The surface our binder covers is mostly helix: a stretch rich in arginine and lysine, a short loop, and another helix where leucines sit among charged side chains. It belongs to an HTH marR-type domain-containing protein from Bacillales.

Here is the target: MADREQTIEVYQSFFAVARQLKRLAHQSAANLGLTVHQIGILNFLRQHPGQTQKEVTERLVFNKSRVSLQIDALALKGLVTRAVSELDRRETRLYLTDEGEALCLRYNEEAWSHKVLGEALEQFSVQELNQLIHMNKLLLLHLNP

And here is our starting minibinder, 71 residues long: MILSKKEIKELMEKMLKRLRKFIRSQMEEYRKQAKKASPKKAKKKKKIYGATIKLEIEDVMEMFEDLKKLQ

Backbone model:
């Protein structure tokens, strides 16, 4: 059982790693001429085509006005298209274009952040990596007060 | 303390270089699109690219503050 000092150490260690991963992901998206938020929207729409802008905003953890701007920019770049809902004209449904899907796949396969992390992980065994993934899953299940 | 002041400064400099490259790429995209657009459509495109750049600068500034916390 972790004491208070060990709990604080785990907390700080997790955030140190998370901040570095966030920085690397941001830089990887910028290398493709996209913001990290734009990549996040593309990946979400690849998995959930035809979502409304409201649904994208609710599922992604960032500011509603920023989501609208990022979608406008993605549409302008030819990566996303909009369709107005026949049932509710206030709703637009969002779809990837072929170019949007290609960029999303290229990011996922070639991201510099994944290469940097992959090299850092080489010092661990497969069992250690599986244990890390498992512990993260258990933490997520228990961090819902 | 995870990173020295020197290491943080070097990372911030690398981030600034990439930010300048990102800004340049957005401006080049705008110019290519604006070249074949009406003045009205070109103005609208300029606003979207400009707002995207401003938000990216804000995000980079937030990440600078995050880096200082690793000192």
């Amino acid at each position: 059982m972790a004491d208070r000092e060990q709990t604080i150490e785990v907390y700080q260690s997790f955030f140190a790693v998370a901040r570095q991963l966030k920085r690397l992901a941001h830089q990887s998206a910028a290398n493709l001429g996209l913001t990290v938020h734009q990549i996040g929207i593309l990946n979400f729409l690849r998995q959930h085509p035809g979502q409304t802008q409201k649904e994208v905003t609710e599922r992604l953890v960032f500011n509603k006005s920023r989501v609208s701007l990022q979608i406008d920019a993605l549409a302008l770049k030819g990566l996303v298209t909009r369709a107005v809902s026949e049932l509710d004209r206030r709703e637009t449904r969002l779809y990837l274009t072929d170019e949007g899907e290609a960029l999303c796949l290229r990011y996922n396969e070639e991201a510099w952040s994944h290469k940097v992390l992959g090299e850092a992980l080489e010092q661990f065994s497969v069992q250690e990596l599986n244990q890390l993934i498992h512990m993260n899953k258990l933490l997520l299940l228990h961090l819902n007060p | 303390m995870i990173l020295s002041k020197k290491e943080i400064k070097e990372l911030m400099e690398k981030m600034l270089k990439r930010l300048r490259k990102f800004i340049r790429s957005q401006m080049e995209e705008y110019r290519k699109q604006a070249k074949k657009a009406s003045p009205k459509k070109a103005k609208k495109k300029k606003k979207i690219y400009g707002a995207t750049i401003k938000l990216e600068i804000e995000d980079v500034m937030e990440m600078f503050e995050d880096l200082k916390k690793l000192q």

The binder lays two helices across that surface. Every structure and binding effect we discuss is predicted by computation, and none is measured in a laboratory. Each round makes substitutions in the best binder so far, which we call the parent.

## Round 1

We begin with Val60Thr, on the binder's second helix, where valine grazes the target's His26. Here the substitution raises predicted binding, so we keep it. Threonine makes no lasting contact, and small shifts elsewhere don't clearly explain the gain.

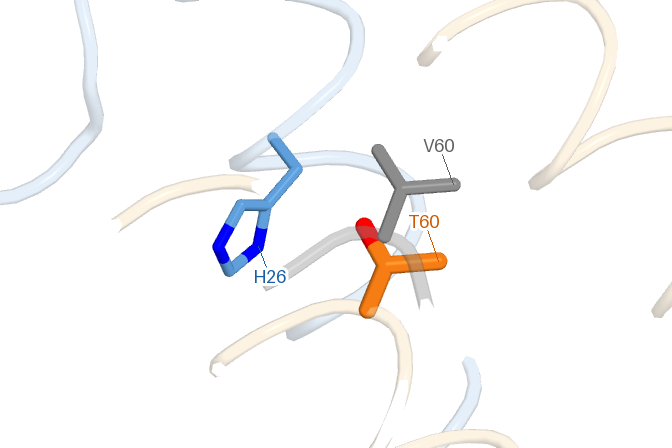
Val60Thr beside the target's His26, with the old side chain gray, the new one orange and target residues blue. These views use one predicted model apiece and draw its polar contacts as dashes; the text follows the consensus of the predictions, so the two can differ.

## Round 2

Next comes Leu11Gln/Ala51Lys/Leu70Asn. On the first helix, Leu11 rests against the target's Arg23; on the second, Ala51 meets its Leu69 and Leu70 brushes its Phe15 and Arg19. With these substitutions, affinity is expected to increase, and all three carry forward. Gln11 hydrogen-bonds to the target's Gln20, Lys51 still meets its Leu69, and Asn70 skims its Arg19. Polar side chains may suit these surroundings, though we can't apportion credit.

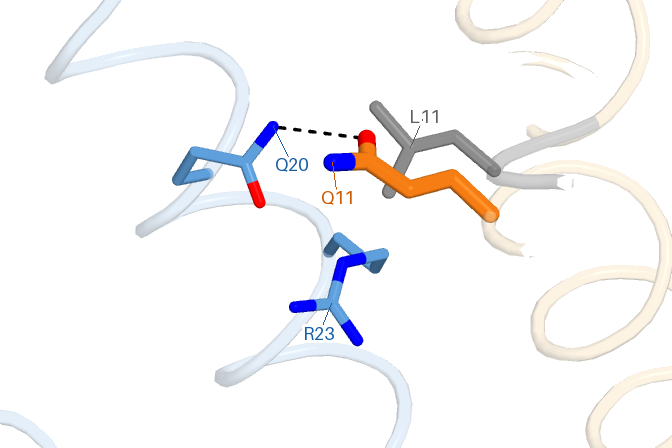
Leu11Gln with the target's Gln20 and Arg23.

## Round 3

Glu56Gln neutralizes a second-helix residue that hydrogen-bonds to the target's His26. The prediction reads strongly affinity-reducing, so the parent stays. Glutamine keeps that bond, although the binder's Gln11 loses its own. Perhaps the negative charge itself matters against such a basic surface.

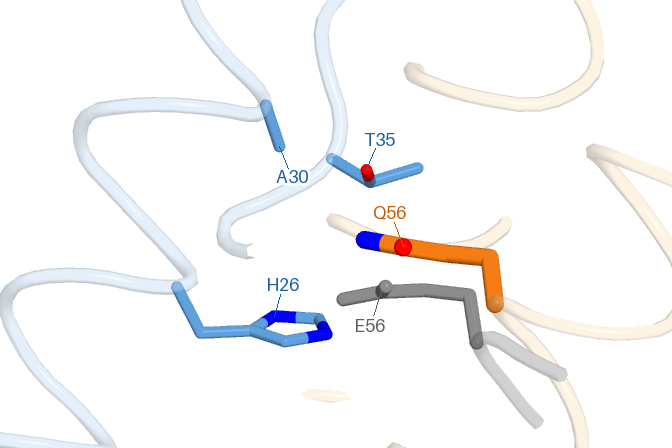
Glu56Gln with the target's His26, Ala30 and Thr35.

## Round 4

Now consider Phe22Arg/Ser25Glu/Lys45Tyr/Tyr49Asp. From the first helix, Phe22 covers the target's Ala30, Leu34 and Thr35, and Ser25 grazes its Gly33; from the second, Lys45 and Tyr49 lean on its Leu76. If this set goes ahead, the parent is predicted to remain by far the better binder.

The binder shifts. Arg22 hydrogen-bonds to the backbone of the target's Asn31 but approaches its positive Arg106. Tyr45 keeps the leucine contact, while Glu25 and Asp49 find no stable partner. Losing aromatic packing is one plausible cause.

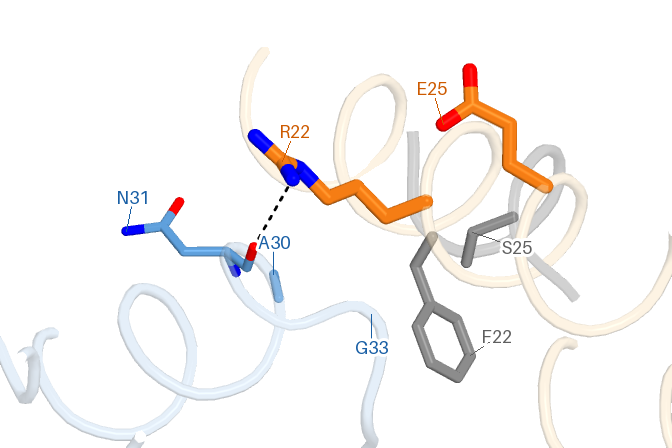
Phe22Arg/Ser25Glu with the target's Ala30, Asn31 and Gly33, the old binder overlaid on the new pose.

## Round 5

Arg18Ala trims a first-helix side chain lying across the target's His26, Gln27 and Ala30. Here the substitution raises modelled binding and joins the parent. Alanine still touches the target's Gln27, and the binder's Lys21 gains a hydrogen bond to the target's Asn31. Shedding bulk and positive charge may help the helix settle.

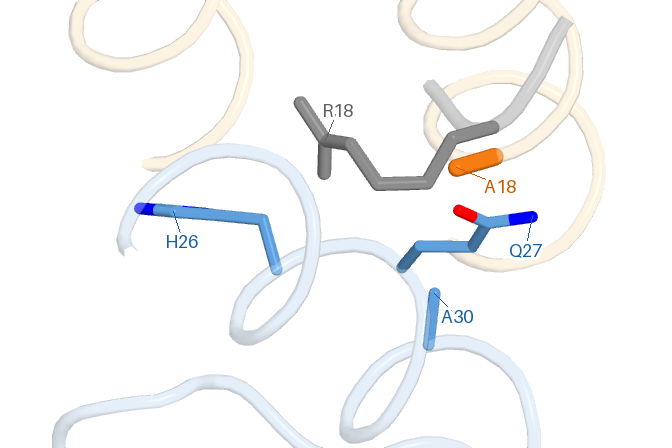
Arg18Ala with the target's His26, Gln27 and Ala30.

## Round 6

We turn to Ala18Tyr/Phe22Met/Glu62Arg/Met63Leu. Ala18 touches the target's Gln27, and Phe22 its Gly33 to Thr35 loop. On the second helix, Glu62 has no regular partner, and Met63 meets the target's Lys22 and His26. With this set, affinity is expected to fall sharply, and the parent stands.

Tyr18 hydrogen-bonds to the target's Gln27 and Leu63 preserves the old packing, but Met22 hardly reaches the loop, and Arg62 sits near the target's Arg66. Looser packing and repulsion could both contribute.

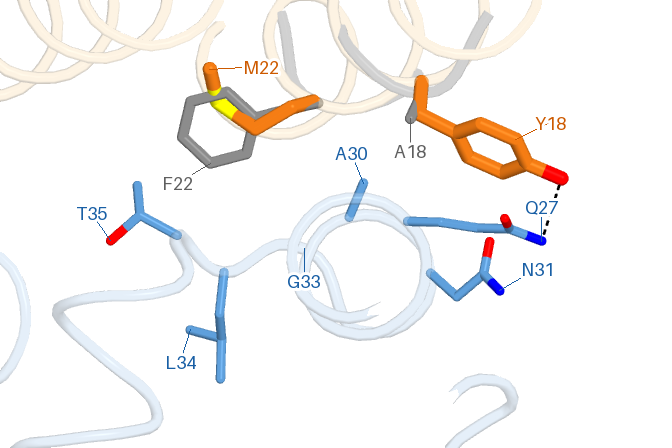
Ala18Tyr/Phe22Met with the target's Gln27, Ala30, Asn31 and Gly33 to Thr35.

## Round 7

Take Met15Glu/Gln26Ser/Glu56Arg. First-helix Met15 lies against the target's Arg23, Gln26 hydrogen-bonds to its Lys77 and Gly33 backbone, and Glu56 engages its His26 and Thr35. The computed verdict is strongly affinity-reducing, and we drop the set. The binder can't be placed reliably, so we have no new contacts to read; the charge reversal at 56 is only a suspect.

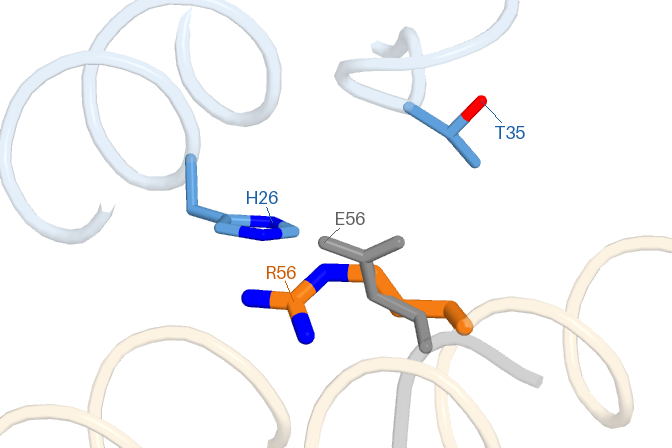
Glu56Arg with the target's His26 and Thr35.

## Round 8

In Ala18Glu/Lys45Arg/Asn70Leu, the outgoing residues touch the target's Gln27, Leu76 and, faintly, Arg19, respectively. If we make these substitutions, the parent is expected to bind better, so it stays. Glu18 and Arg45 keep those partners, and Leu70 settles against the target's Ala16 and Arg19. The binder's Lys69 now nears that arginine, a possible repulsion, but the cause is unclear.

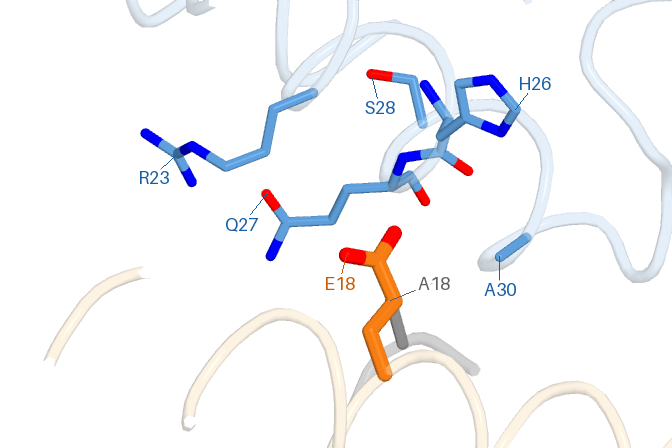
Ala18Glu with the target's Arg23, His26, Gln27, Ser28 and Ala30.

## Round 9

Now we have Lys14Gln/Gln26Asn/Lys44Tyr/Met63Leu. First-helix Lys14 sits near the target's like-charged Arg23, and Gln26 links its Gly33 and Lys77. Second-helix Lys44 has no lasting contact, while Met63 meets the target's Lys22 and His26. Here the set raises predicted binding and gives us a new parent.

Gln14 removes the charge conflict, Tyr44 reaches the target's Leu76, and Asn26 and Leu63 preserve the earlier contacts. Less repulsion and extra packing may both help, but neither is tested alone.

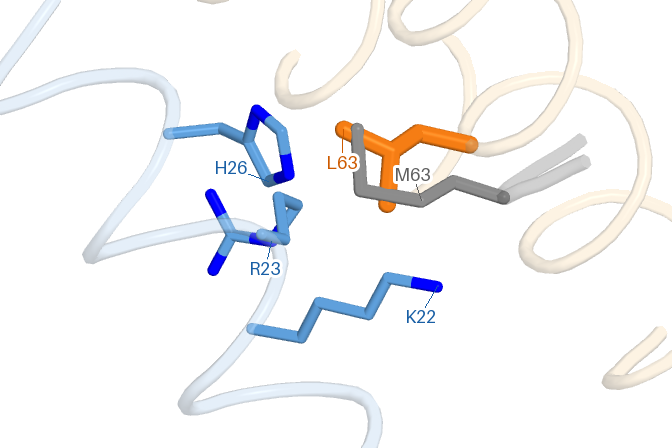
Met63Leu with the target's Lys22, Arg23 and His26.

## Round 10

Leu55Glu puts an acid on the second helix, where leucine lies against the target's Arg66. In that event, computed affinity drops steeply, and we keep leucine. You might imagine a salt bridge, but no dependable arrangement emerges. Arginine also has a hydrocarbon stem, which may need a nonpolar neighbor here.

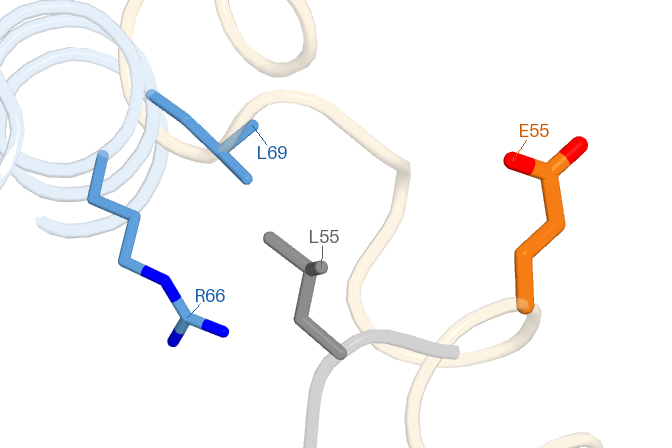
Leu55Glu with the target's Arg66 and Leu69, the variant overlaid on the parent's pose.

## Round 11

Next is Phe22Ala/Lys51Arg/Leu63Ile/Asn70Pro. Phe22 covers the target's Ala30 and loop, Lys51 its Leu69, and Leu63 its Lys22 and His26; Asn70 skims its Arg19. The prediction marks this as strongly affinity-reducing, so nothing carries forward.

Arg51 and Ile63 retain their partners, but Ala22 reaches only the target's Ala30, and Pro70 holds nothing. Uncovering the loop probably hurts, and proline may fray the helix end.

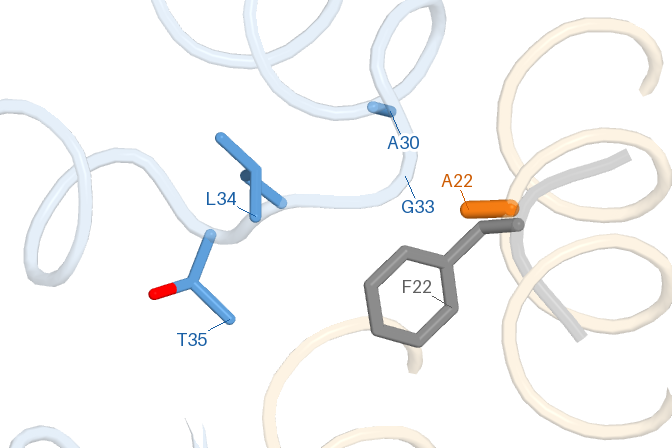
Phe22Ala with the target's Ala30, Gly33, Leu34 and Thr35.

## Round 12

Consider Gln11Leu/Ala18Glu/Glu29Gln/Leu63Gln. By now Gln11 hydrogen-bonds to the target's Arg23; Ala18 touches its Gln27, first-helix Glu29 forms a salt bridge with its Lys77, and Leu63 meets its Lys22 and His26. If these go ahead, the parent is predicted to bind far better, and we retain it.

Glu18 stays in contact, but Leu11 and Gln63 only graze the target, and Gln29 trades the salt bridge for a hydrogen bond. These losses plausibly add up.

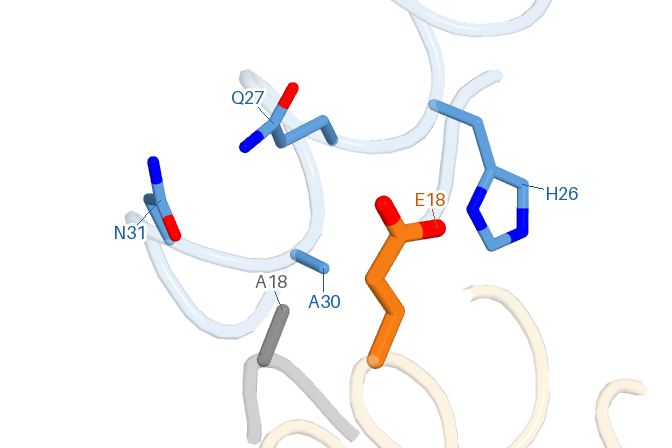
Ala18Glu with the target's His26, Gln27, Ala30 and Asn31.

## Round 13

Phe22His/Glu56Val/Asp66Pro replaces the ring on the target's loop and two second-helix acids: Glu56 now brushes the target's His26, Ala30 and Thr35, and Asp66 its Arg19 and Lys22. Here the set greatly lowers predicted binding and is discarded. Without a trustworthy placement, we can only suspect the more polar ring, the lost negative charges or a helix disrupted by proline.

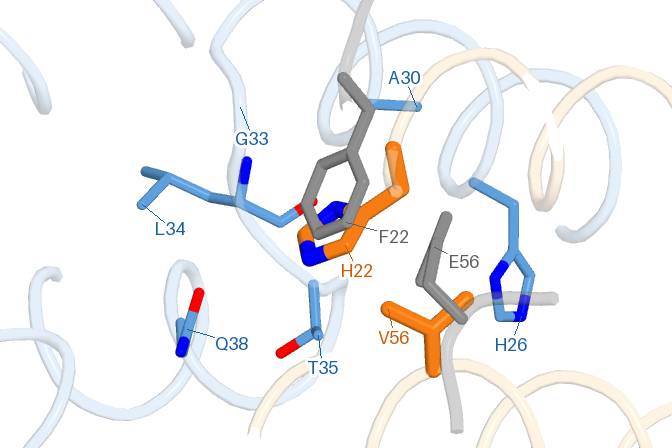
Phe22His/Glu56Val with the target's His26, Ala30, Gly33 to Thr35 and Gln38.

## Round 14

Asn70Glu changes a residue near the binder's end that just reaches the target's Arg19. With this substitution, affinity is expected to stay about the same, and the parent remains. Glutamate forms salt bridges with the target's Arg19 and Arg23. Ion pairs at a helix tip may gain little over contact with water.

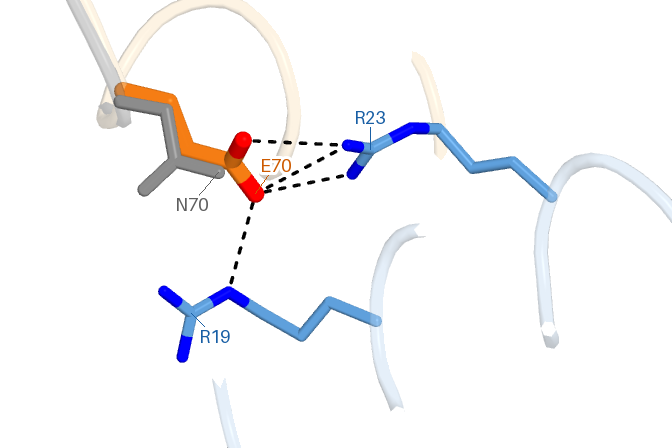
Asn70Glu with the target's Arg19 and Arg23.

## Round 15

Ile48Val shortens a second-helix side chain nestled among the target's Leu69, Asp72, Ala73 and Leu76. The computed verdict is roughly affinity-neutral, so isoleucine stays. Valine loses only the target's Leu69, suggesting that a smaller branched residue fills this spot adequately.

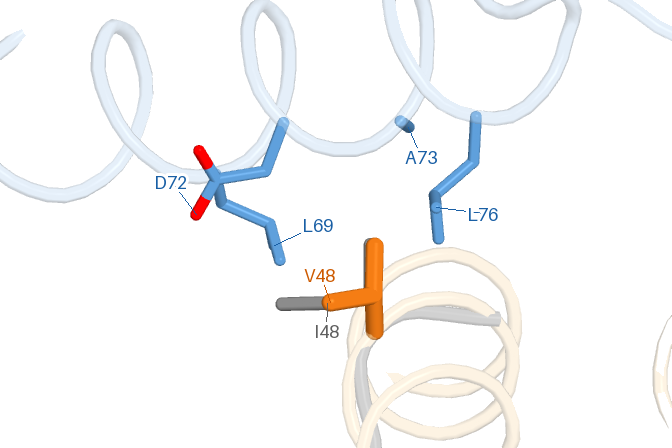
Ile48Val with the target's Leu69, Asp72, Ala73 and Leu76.

## Round 16

We come to Gln11Thr/Phe22Val/Lys45Phe/Asn70Glu. Gln11 hydrogen-bonds to the target's Arg23, Phe22 covers its Ala30 and loop, Lys45 meets its Leu76, and Asn70 grazes its Arg19. If this set goes in, the parent is predicted to be the better binder, so it stays.

Thr11 and Phe45 keep their packing, and Glu70 pairs with the target's Arg19. But the hydrogen bond at 11 goes, and the binder's Val22 and Asn26 both lose the loop, which may explain the decline.

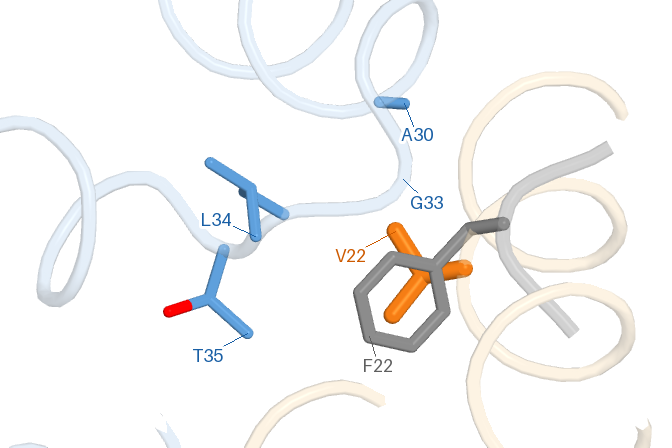
Phe22Val with the target's Ala30, Gly33, Leu34 and Thr35.

## Round 17

Ile48Tyr brings a ring to where isoleucine meets the target's Leu69, Asp72, Ala73 and Leu76. The prediction reads strongly affinity-reducing, and we keep the parent. Tyrosine hydrogen-bonds to the target's Asp72 but leaves its Ala73, and the binder's Lys45 loses the target's Leu76. The ring is probably too bulky here.

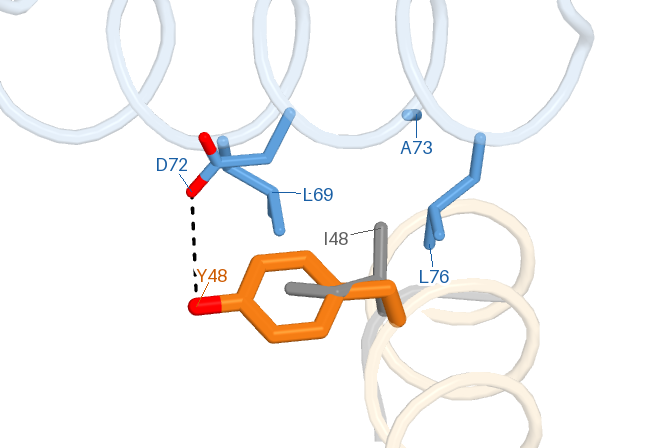
Ile48Tyr with the target's Leu69, Asp72, Ala73 and Leu76.

## Round 18

Now take Leu3Ala/Lys51Ile/Leu67Ile. Leu3, in a binder loop, brushes the target's Gln20; Lys51 rests on its Leu69, and second-helix Leu67 skims its Gln20 and Arg23. Here the substitutions sharply lower modelled binding and are set aside. No reliable complex emerges, and the modest old contacts don't explain so large a loss.

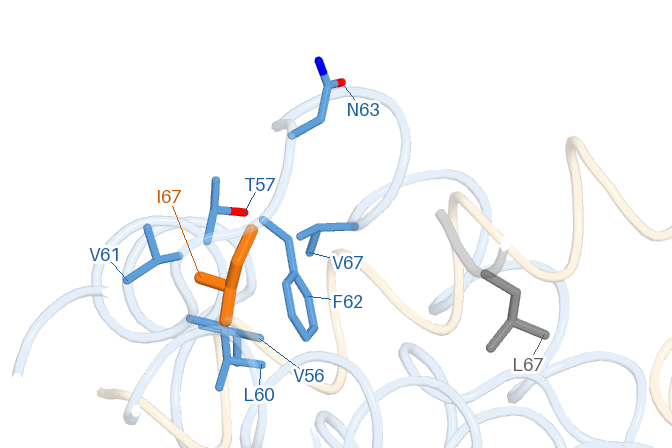
Leu67Ile with the target's Val56, Thr57, Leu60 to Asn63 and Val67, the variant overlaid on the parent's pose.

## What the predictions favor

Our best design comes from round 9 and is predicted to bind far better than the start, through a confidently modelled interface. It carries Leu11Gln/Lys14Gln/Arg18Ala/Gln26Asn/Lys44Tyr/Ala51Lys/Val60Thr/Met63Leu/Leu70Asn.

Here is its sequence: MILSKKEIKEQMEQMLKALRKFIRSNMEEYRKQAKKASPKKAKYKKKIYGKTIKLEIEDTMELFEDLKKNQ

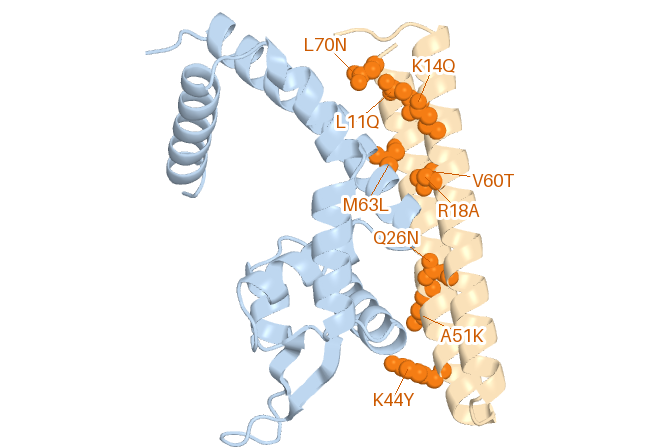
The final complex, target pale blue and binder pale orange, with side chains that differ from the start as orange spheres.

So what does this target want? On the binder's first helix, the predictions favor a small residue at 18 and phenylalanine at 22, covering the target's loop, though Phe22 is only ever replaced alongside other residues. An amide at 26 and an acid at 29 hold the target's Lys77, while uncharged residues at 11, 14 and 15 face its Arg23.

On the second helix, they favor a compact, branched hydrophobe at 48, with Tyr44, Lys45 and Tyr49 gathered around the target's Leu76. Leucine at 55 and aspartate at 59 meet the target's Arg66, leucine at 63 covers its Lys22 and His26, and glutamate is preferred at 56.

They argue against neutralizing 56, putting an acid at 55 or a large ring at 48, and, less directly, uncovering the loop or placing positive charge beside the target's arginines. An added salt bridge or hydrogen bond need not improve predicted affinity, so preserve the close packing and the acid at 56 first.